The target is a bacterial DUF4286 family protein.

Target sequence: MLSYEVTVKVRTDLQAAFERYMREKHIPEIWDTLCFTFIQFEQNEEGHFRTCYQTPKRADYDRYIAAHANALRADFMQHFPDGCEVSRQVFESKQEWRINQ

Starting nanobody (VHH), numbered sequentially along the chain: EVQLLESGGGEVQPGGSLRLSCAASGFTFSKYLMSWYRQAPGKQREWVSHINKLGYTKYAESVKGRFTISRDNAKNTLYLQMSSLRAEDTAVYYCARRRYEGGDEYIVWGQGTLVTVKP

Predicted complex (target, then binder):
């Protein structure tokens, strides 16, 4: 399982608008690329955001980067030209533990 | 008014093939992810396939390698080519358009077309 993590530190006055944009437009558009099988969108105590995109196939992540990422990042920059600090990381699952239910 | 009209259903023998079509109107077809779903008698409606606006596809495991979704944006038409059909593929097949509004998912359904695979 590959996890693509995007963290965004968002200026306080933009946090409500950023959450709406992510929930209502950006994440649905990423979901419809059919590259990911799981998306989780979270906010911490400081009001900063984390989105985790997961796929079992590296090839689907590579397709997202090659075919979709530039347009989706350009749309993000058009809506939020400043006030956001973005960090992106890719993780490979090494172990998972879950309750047997 | 958004309209989805399926056609191409019918009776077929096991191992046979059918091609389903879905004529779309009332929206800009090329801008939407399109899907096929099916519902067997007495069962819940289940997802079969997606095709996004760029032509990338996904399939349910039960139909992988046997079904091919495609679209013709110039004709506002969605297709499902079904081959190696089995008795368990017997269902009413629905064309669907999915969109998100206010963070909620909304699906527009067609009327469905019946596919019967004789045992």
């Amino acid at each position: 399982m590959l996890s693509y993590e995007v963290t965004v530190k968002v200026r306080t006055d933009l946090q409500a608008a950023f959450e709406r944009y992510m929930r209502e437009k950006h994440i649905p558009e990423i979901w419809d690329t059919l590259c990911f099988t799981f998306i989780q969108f979270e906010q911490n105590e400081e009001g900063h955001f984390r989105t985790c995109y997961q796929t079992p196939k590296r090839a689907d992540y590579d397709r997202y980067i090659a075919a979709h990422a530039n347009a989706l990042r350009a749309d993000f920059m058009q809506h939020f030209p400043d006030g956001c600090e973005v960090s992106r990381q890719v993780f490979e699952s090494k172990q998972e533990w879950r309750i047997n239910q | 008014e958004v309209q989805l009209l399926e056609s191409g259903g019918g009776e077929v023998q096991p191992g046979g093939s059918l091609r389903l079509s879905c004529a779309a109107s009332g929206f800009t077809f090329s801008k939407y992810l399109m899907s096929w779903y099916r519902q067997a008698p007495g069962k819940q409606r289940e997802w079969v396939s997606h095709i996004n606006k760029l032509g990338y596809t996904k399939y349910a495991e039960s139909v992988k390698g046997r079904f091919t979704i495609s679209r013709d944006n110039a004709k506002n038409t969605l297709y499902l080519q079904m081959s190696s059909l089995r008795a368990e593929d017997t269902a009413v097949y629905y064309c669907a358009r999915r969109r998100y509004e206010g963070g909620d998912e909304y699906i527009v359904w067609g009327q469905g077309t019946l596919v019967t695979v004789k045992p």

All structures are computed, and every statement about binding is a prediction drawn from a modelled interface, not a measurement.

## Step 1: Y56W

Y56W, in the binder's CDR2, scores below the starting sequence. Tyr56 rests against the target's Arg63 and Ala67, whereas the tryptophan variant cannot be placed reliably on the target. The larger indole may fit poorly where a single ring lies.

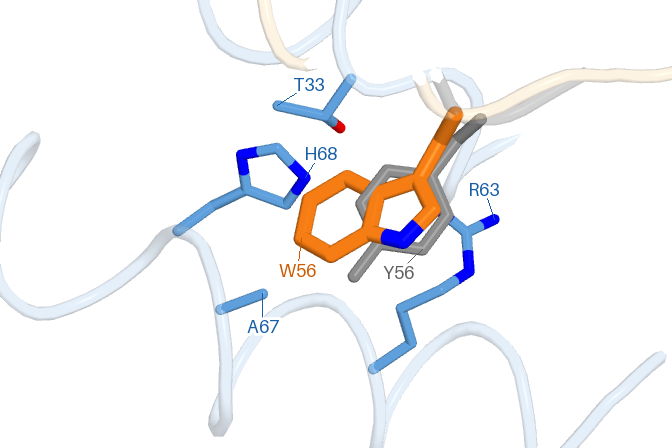
Y56W, with the old side chain in gray, the new one in orange, and target residues Thr33, Arg63, Ala67 and His68 in blue. Only one of the repeated predictions is pictured each time, with dashes for its possible hydrogen bonds; the text follows the consensus of the predictions, so the two can differ.

## Step 2: I51T

The calculation disfavors I51T, also in CDR2. Ile51 has no lasting contact with the target, yet threonine leaves the binding mode uncertain. The contacts do not explain this, although a smaller, more polar residue might support the loop less well.

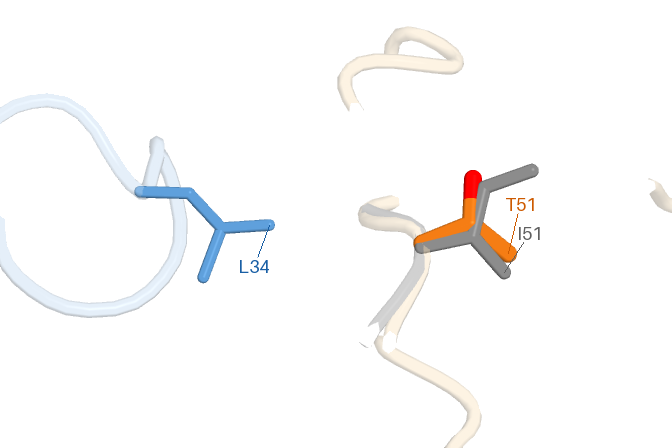
I51T overlaid on the parent's pose, with target Leu34.

## Step 3: K58I

With K58I in CDR2, the modelled interaction gets stronger. Lys58 lies against the target's Leu34 and forms a salt bridge with its Asp60, but also sits near the positive target residues Lys57 and Arg63. Isoleucine keeps the Leu34 contact and gives up the charge. Relief of repulsion, perhaps with a better hydrophobic match to the leucine, appears to outweigh the lost salt bridge. This variant becomes the parent sequence, on which further changes are made and against which they are judged.

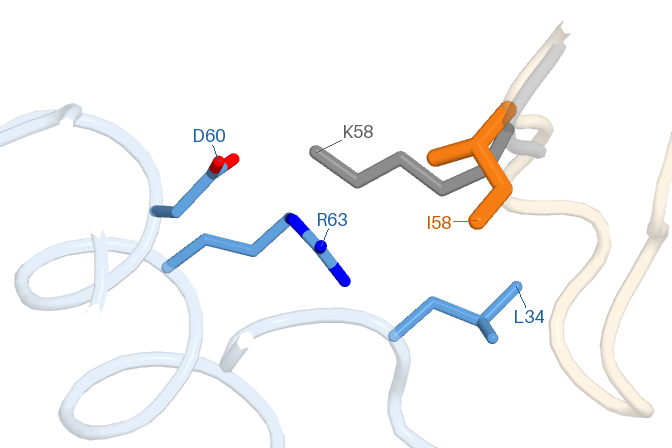
K58I with target residues Leu34, Asp60 and Arg63.

## Step 4: H50W

H50W makes a far poorer predicted binder. In the parent sequence, His50 of CDR2 is one of several side chains gathered around the target's Leu34. No dependable complex emerges with tryptophan, which suggests that this cluster has little room for a double ring.

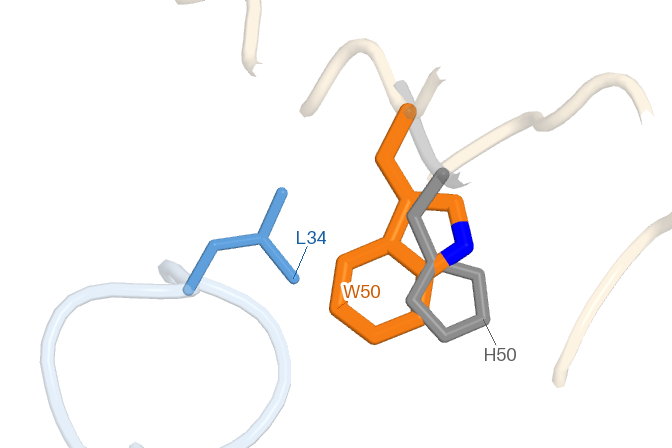
H50W beside target Leu34.

## Step 5: L54D

L54D, in CDR2, scores about level with the parent sequence. Leu54 leans on the target's His68, while aspartate only grazes it. The leucine's packing therefore seems to be worth little, or its loss is offset by the added charge. The change is not carried forward at this step.

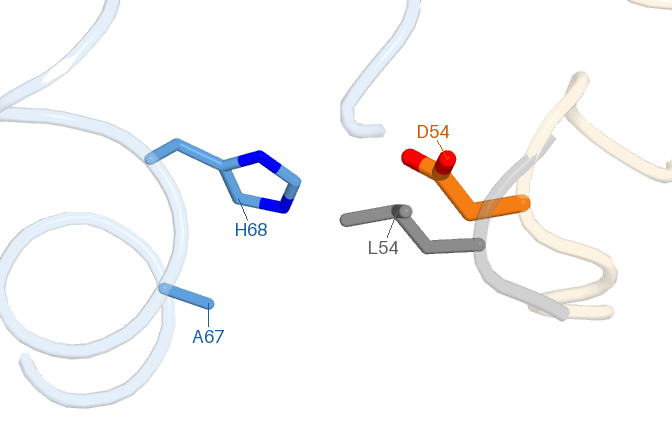
L54D with target residues Ala67 and His68.

## Step 6: R99D

The CDR3 change R99D is favored by the calculation. Neither arginine nor aspartate holds a consistent contact with the target here, but the neighboring binder residue Tyr100 gains both packing and a hydrogen bond with the target's Asp32. The benefit is probably indirect, with the charge reversal letting the loop present its tyrosine differently. The parent sequence now carries K58I/R99D.

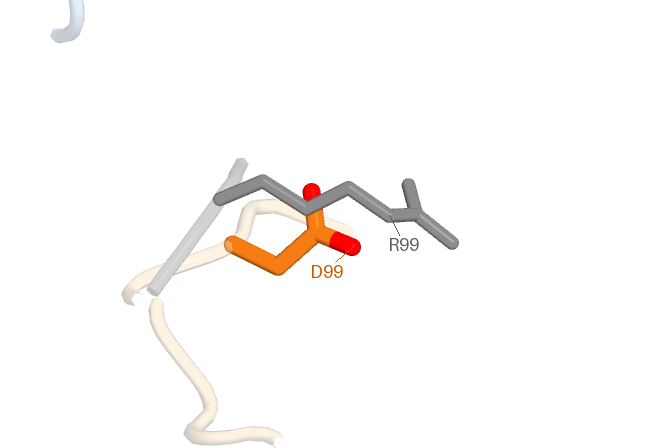
R99D, with no target residue near enough to be drawn.

## Step 7: N52K

N52K scores far below the parent sequence. Asn52, in CDR2, hydrogen-bonds to the target backbone at Asp32 and Thr33 and touches the adjacent Leu34. With lysine, the nanobody has no well-defined position on the target. Backbone hydrogen bonds demand precise distances and angles, which a long, flexible amine is unlikely to reproduce in place of a short amide.

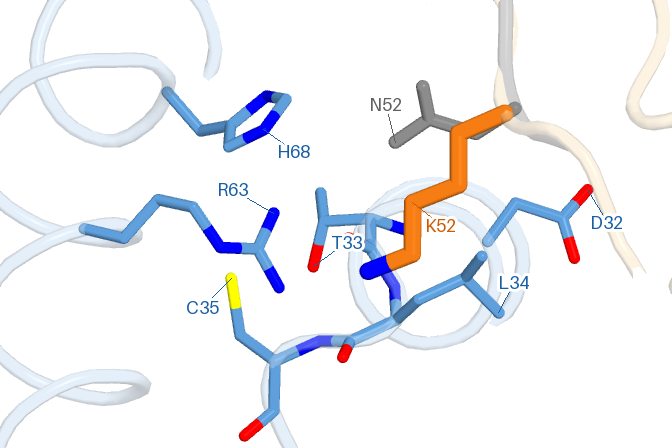
N52K overlaid on the parent's pose, with target residues including Asp32, Thr33 and Leu34.

## Step 8: Y100F

The modelled interaction gets weaker with Y100F in CDR3. Tyr100 lies against the target's Pro28 and Asp32 and hydrogen-bonds to the latter. Phenylalanine keeps Pro28 and picks up the target's Trp31, but loses both interactions with Asp32. Because the two side chains differ only by a hydroxyl, the comparison suggests that this group is worth more than the new aromatic contact.

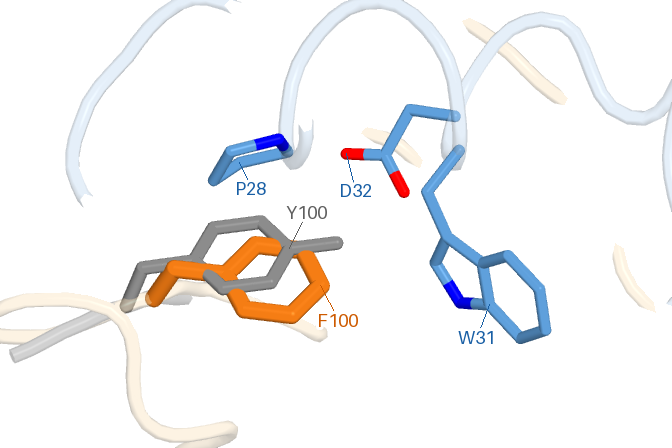
Y100F with target residues Pro28, Trp31 and Asp32.

## Step 9: N52F

N52F is strongly disfavored by the calculation. A phenyl ring cannot replace the hydrogen bonds from the Asn52 side chain to the target backbone, and the variant finds no convincing binding mode. Since a charged and a hydrophobic replacement both fare badly, the likely requirement is asparagine's small size, its hydrogen bonding, or both.

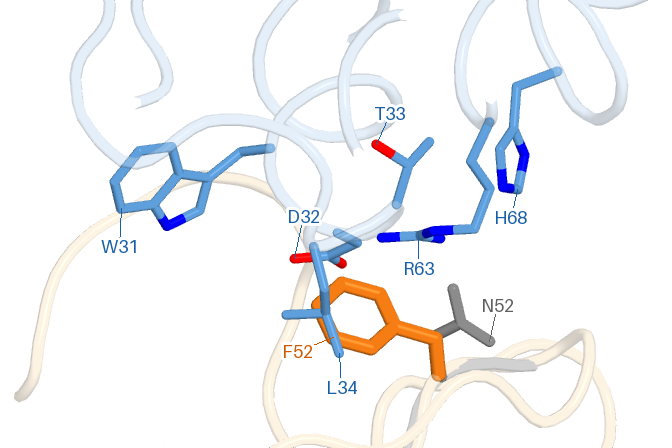
N52F superimposed on the parent's pose, with target residues including Trp31, Asp32, Thr33 and Leu34.

## Step 10: R98N

With R98N in CDR3, the nanobody becomes a much poorer predicted binder. Arg98 forms a salt bridge with the target's Asp32, and after the change the arrangement of the complex is uncertain. Asparagine is polar but has neither the charge nor the reach of arginine, so the ion pair is plausibly one of the anchors of the interface.

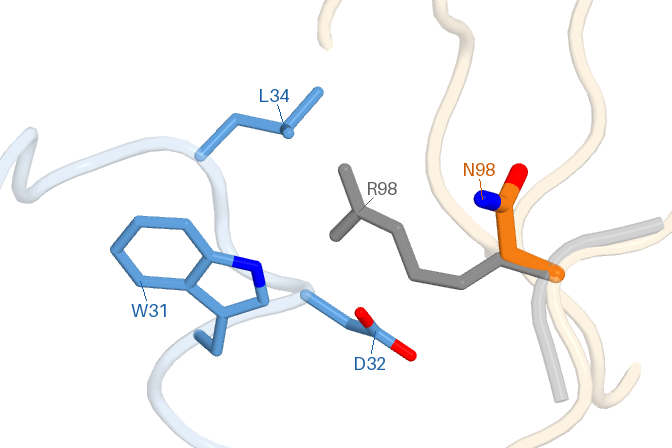
R98N overlaid on the parent's pose, with target residues Trp31, Asp32 and Leu34.

## Step 11: Y100R

Y100R makes the modelled interaction much weaker. Arginine still touches the target's Pro28, and it exchanges tyrosine's packing and hydrogen bond at target Asp32 for a salt bridge. That aspartate already pairs with the binder's Arg98, so another positive charge may add little while the rigid ring is lost. The milder penalty for phenylalanine also points to a role for the ring.

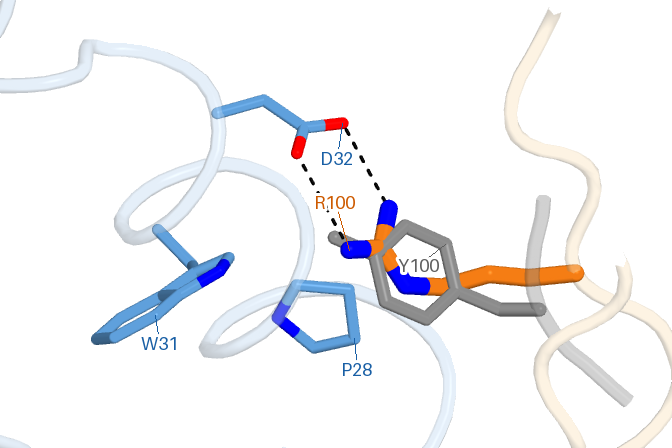
Y100R with target residues Pro28, Trp31 and Asp32.

## Step 12: Y56W

Made on the K58I/R99D background, Y56W scores far below the parent sequence. Tyr56 by now sits against the target's Leu34 and Arg63 and hydrogen-bonds to its Asp60, while tryptophan again yields no trustworthy complex. The penalty is larger than in step 1, possibly because there is now a hydrogen bond to lose as well as extra bulk to accommodate.

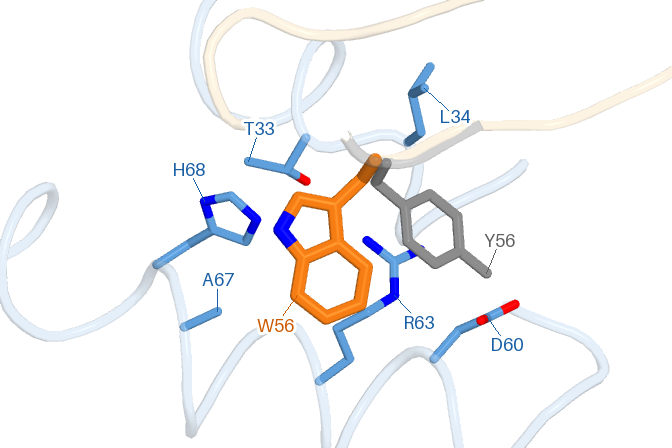
Y56W among target residues including Leu34, Asp60, Arg63 and Ala67.

## Step 13: L33M

The calculation heavily disfavors L33M, in CDR1. The binder's Leu33 fits against the target's Asp32 and Leu34, and with methionine the nanobody cannot be positioned with any certainty. Both side chains are hydrophobic and similar in volume, so leucine's branched, less flexible shape may be what matters.

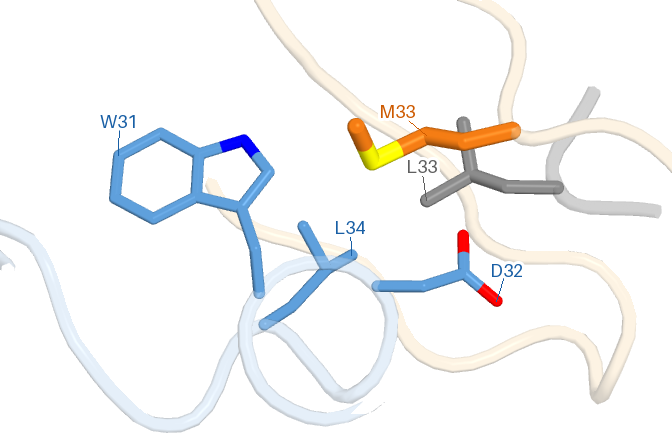
L33M with target residues Trp31, Asp32 and Leu34.

## Step 14: L54D

Made on the K58I/R99D background, L54D scores above the parent sequence. As in step 5, leucine's packing against the target's His68 gives way to a glancing contact, which does not account for the gain. The two backgrounds differ only by R99D, so the value of Asp54 may depend on that change, perhaps through overall charge or a small shift in how the nanobody sits. The parent sequence becomes K58I/R99D/L54D.

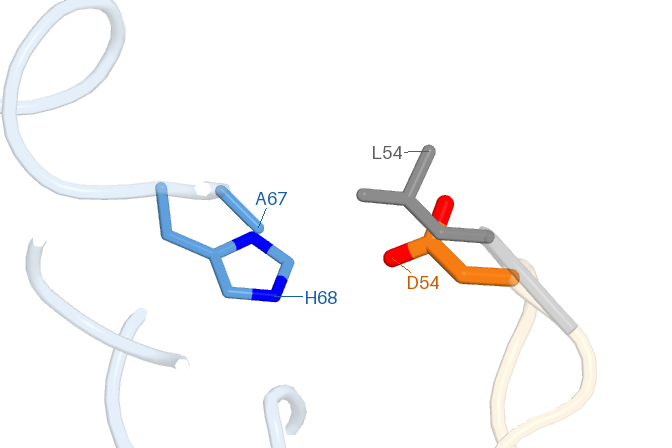
L54D beside target residues Ala67 and His68.

## Step 15: Y56D

Y56D gives a far poorer predicted binder. It removes the ring that meets the target's Leu34 and Arg63 and the hydroxyl suited to its Asp60, and no clear binding mode remains. Aspartate could in principle pair with Arg63, but it is short and may be repelled by Asp60. Together with the tryptophan variants, this suggests a site matched to tyrosine's size and polarity.

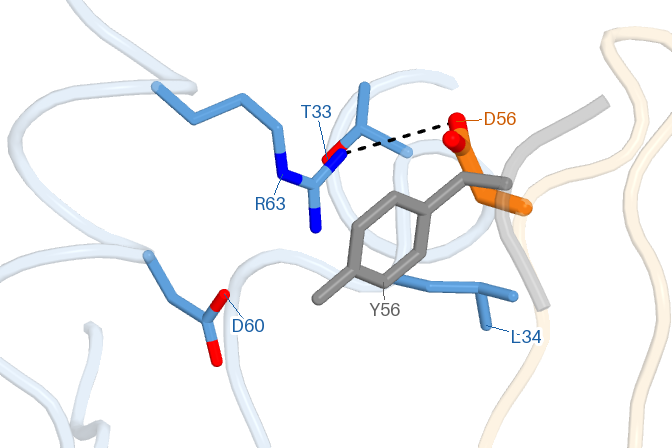
Y56D with target residues Thr33, Leu34, Asp60 and Arg63.

## Step 16: L33R

The modelled interaction gets far weaker with L33R. Where the binder's Leu33 nestles against the target's Asp32 and Leu34, the arginine variant has no reliable placement. A nearby acid is apparently not enough to make a positive charge useful here. As with methionine, a longer and more flexible chain probably fails to reproduce leucine's fit.

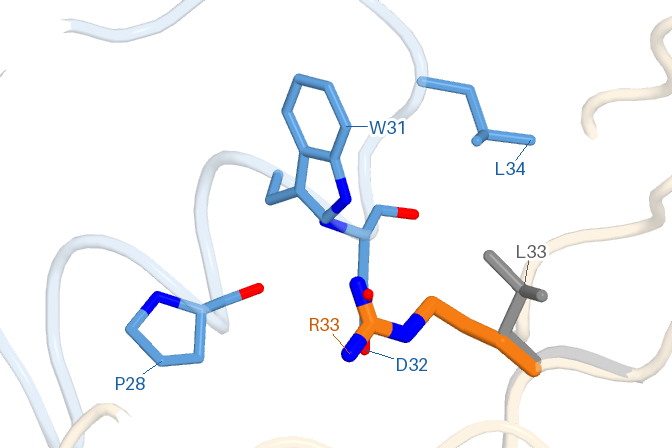
L33R superimposed on the parent's pose, with target residues Pro28, Trp31, Asp32 and Leu34.

## Step 17: G103Y

G103Y, in CDR3, scores far below the parent sequence. Gly103 only brushes Arg23 and Glu24 on a target helix, whereas tyrosine presses against both and also reaches the target's Arg20. The added contacts do not explain the loss. Glycine may permit a loop conformation that tyrosine strains, next to the backbone hydrogen bond between the binder's Gly102 and the target's Arg23.

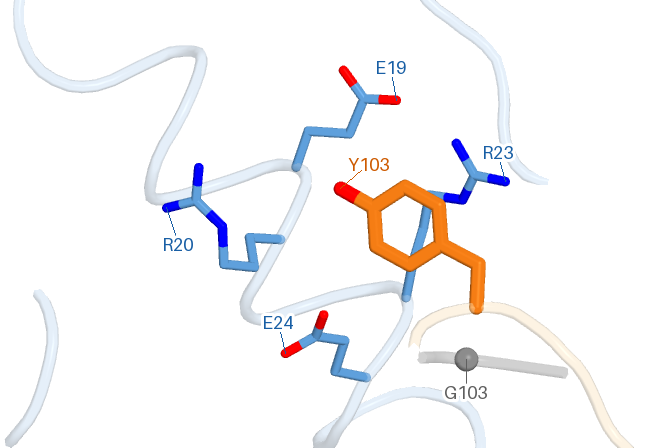
G103Y with target residues Glu19, Arg20, Arg23 and Glu24.

## The final design and what the predictions favor

The highest-ranked variant in the series is L54D/K58I/R99D, from step 14. It is a far better predicted binder than the starting nanobody, and its interface is modelled with confidence.

Final sequence: EVQLLESGGGEVQPGGSLRLSCAASGFTFSKYLMSWYRQAPGKQREWVSHINKDGYTIYAESVKGRFTISRDNAKNTLYLQMSSLRAEDTAVYYCARRDYEGGDEYIVWGQGTLVTVKP

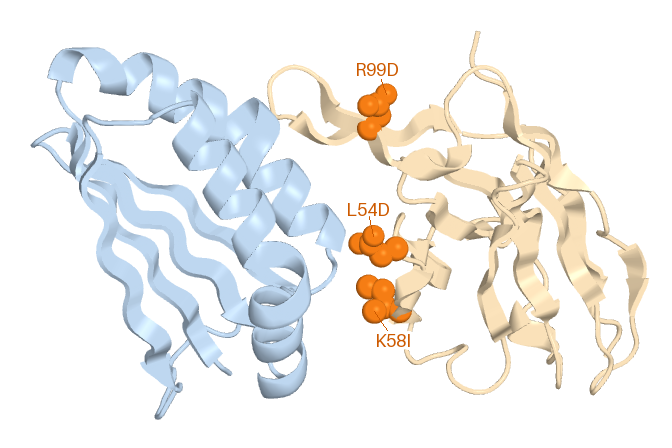
The final complex, with the target in pale blue, the binder in pale orange and the side chains changed by L54D/K58I/R99D as orange spheres.

The predicted interface centers on two target residues, Leu34 in a loop and Asp32 in the helix just before it. Leu34 is surrounded by the binder's Leu33, His50, Asn52, Tyr56 and Ile58. Here the calculation favors closely fitting side chains: a branched leucine at 33, a compact ring at 50, a short amide at 52 to bond with the target backbone, and a tyrosine at 56 that reaches the target's Asp60. At binder position 58, near the target's Lys57 and Arg63, it prefers hydrophobic isoleucine to lysine.

Around the target's Asp32, the predictions favor an arginine at binder position 98 for the salt bridge and a tyrosine at 100, which offers both a hydrogen bond and a ring to lie against the target's Pro28. Further along CDR3, the backbone of Gly102 bonds to the target's Arg23, and glycine is preferred to tyrosine at 103. Aspartate is favored at binder position 99 and, once that is present, at 54, although neither makes substantial contact with the target.

The predictions argue against added bulk at binder positions 50, 52, 56 and 103, against long flexible chains at 33, and against threonine at 51. They also disfavor giving up the charge and reach of Arg98 or replacing Tyr56 or Tyr100, even when the replacement offers a new contact or a complementary charge.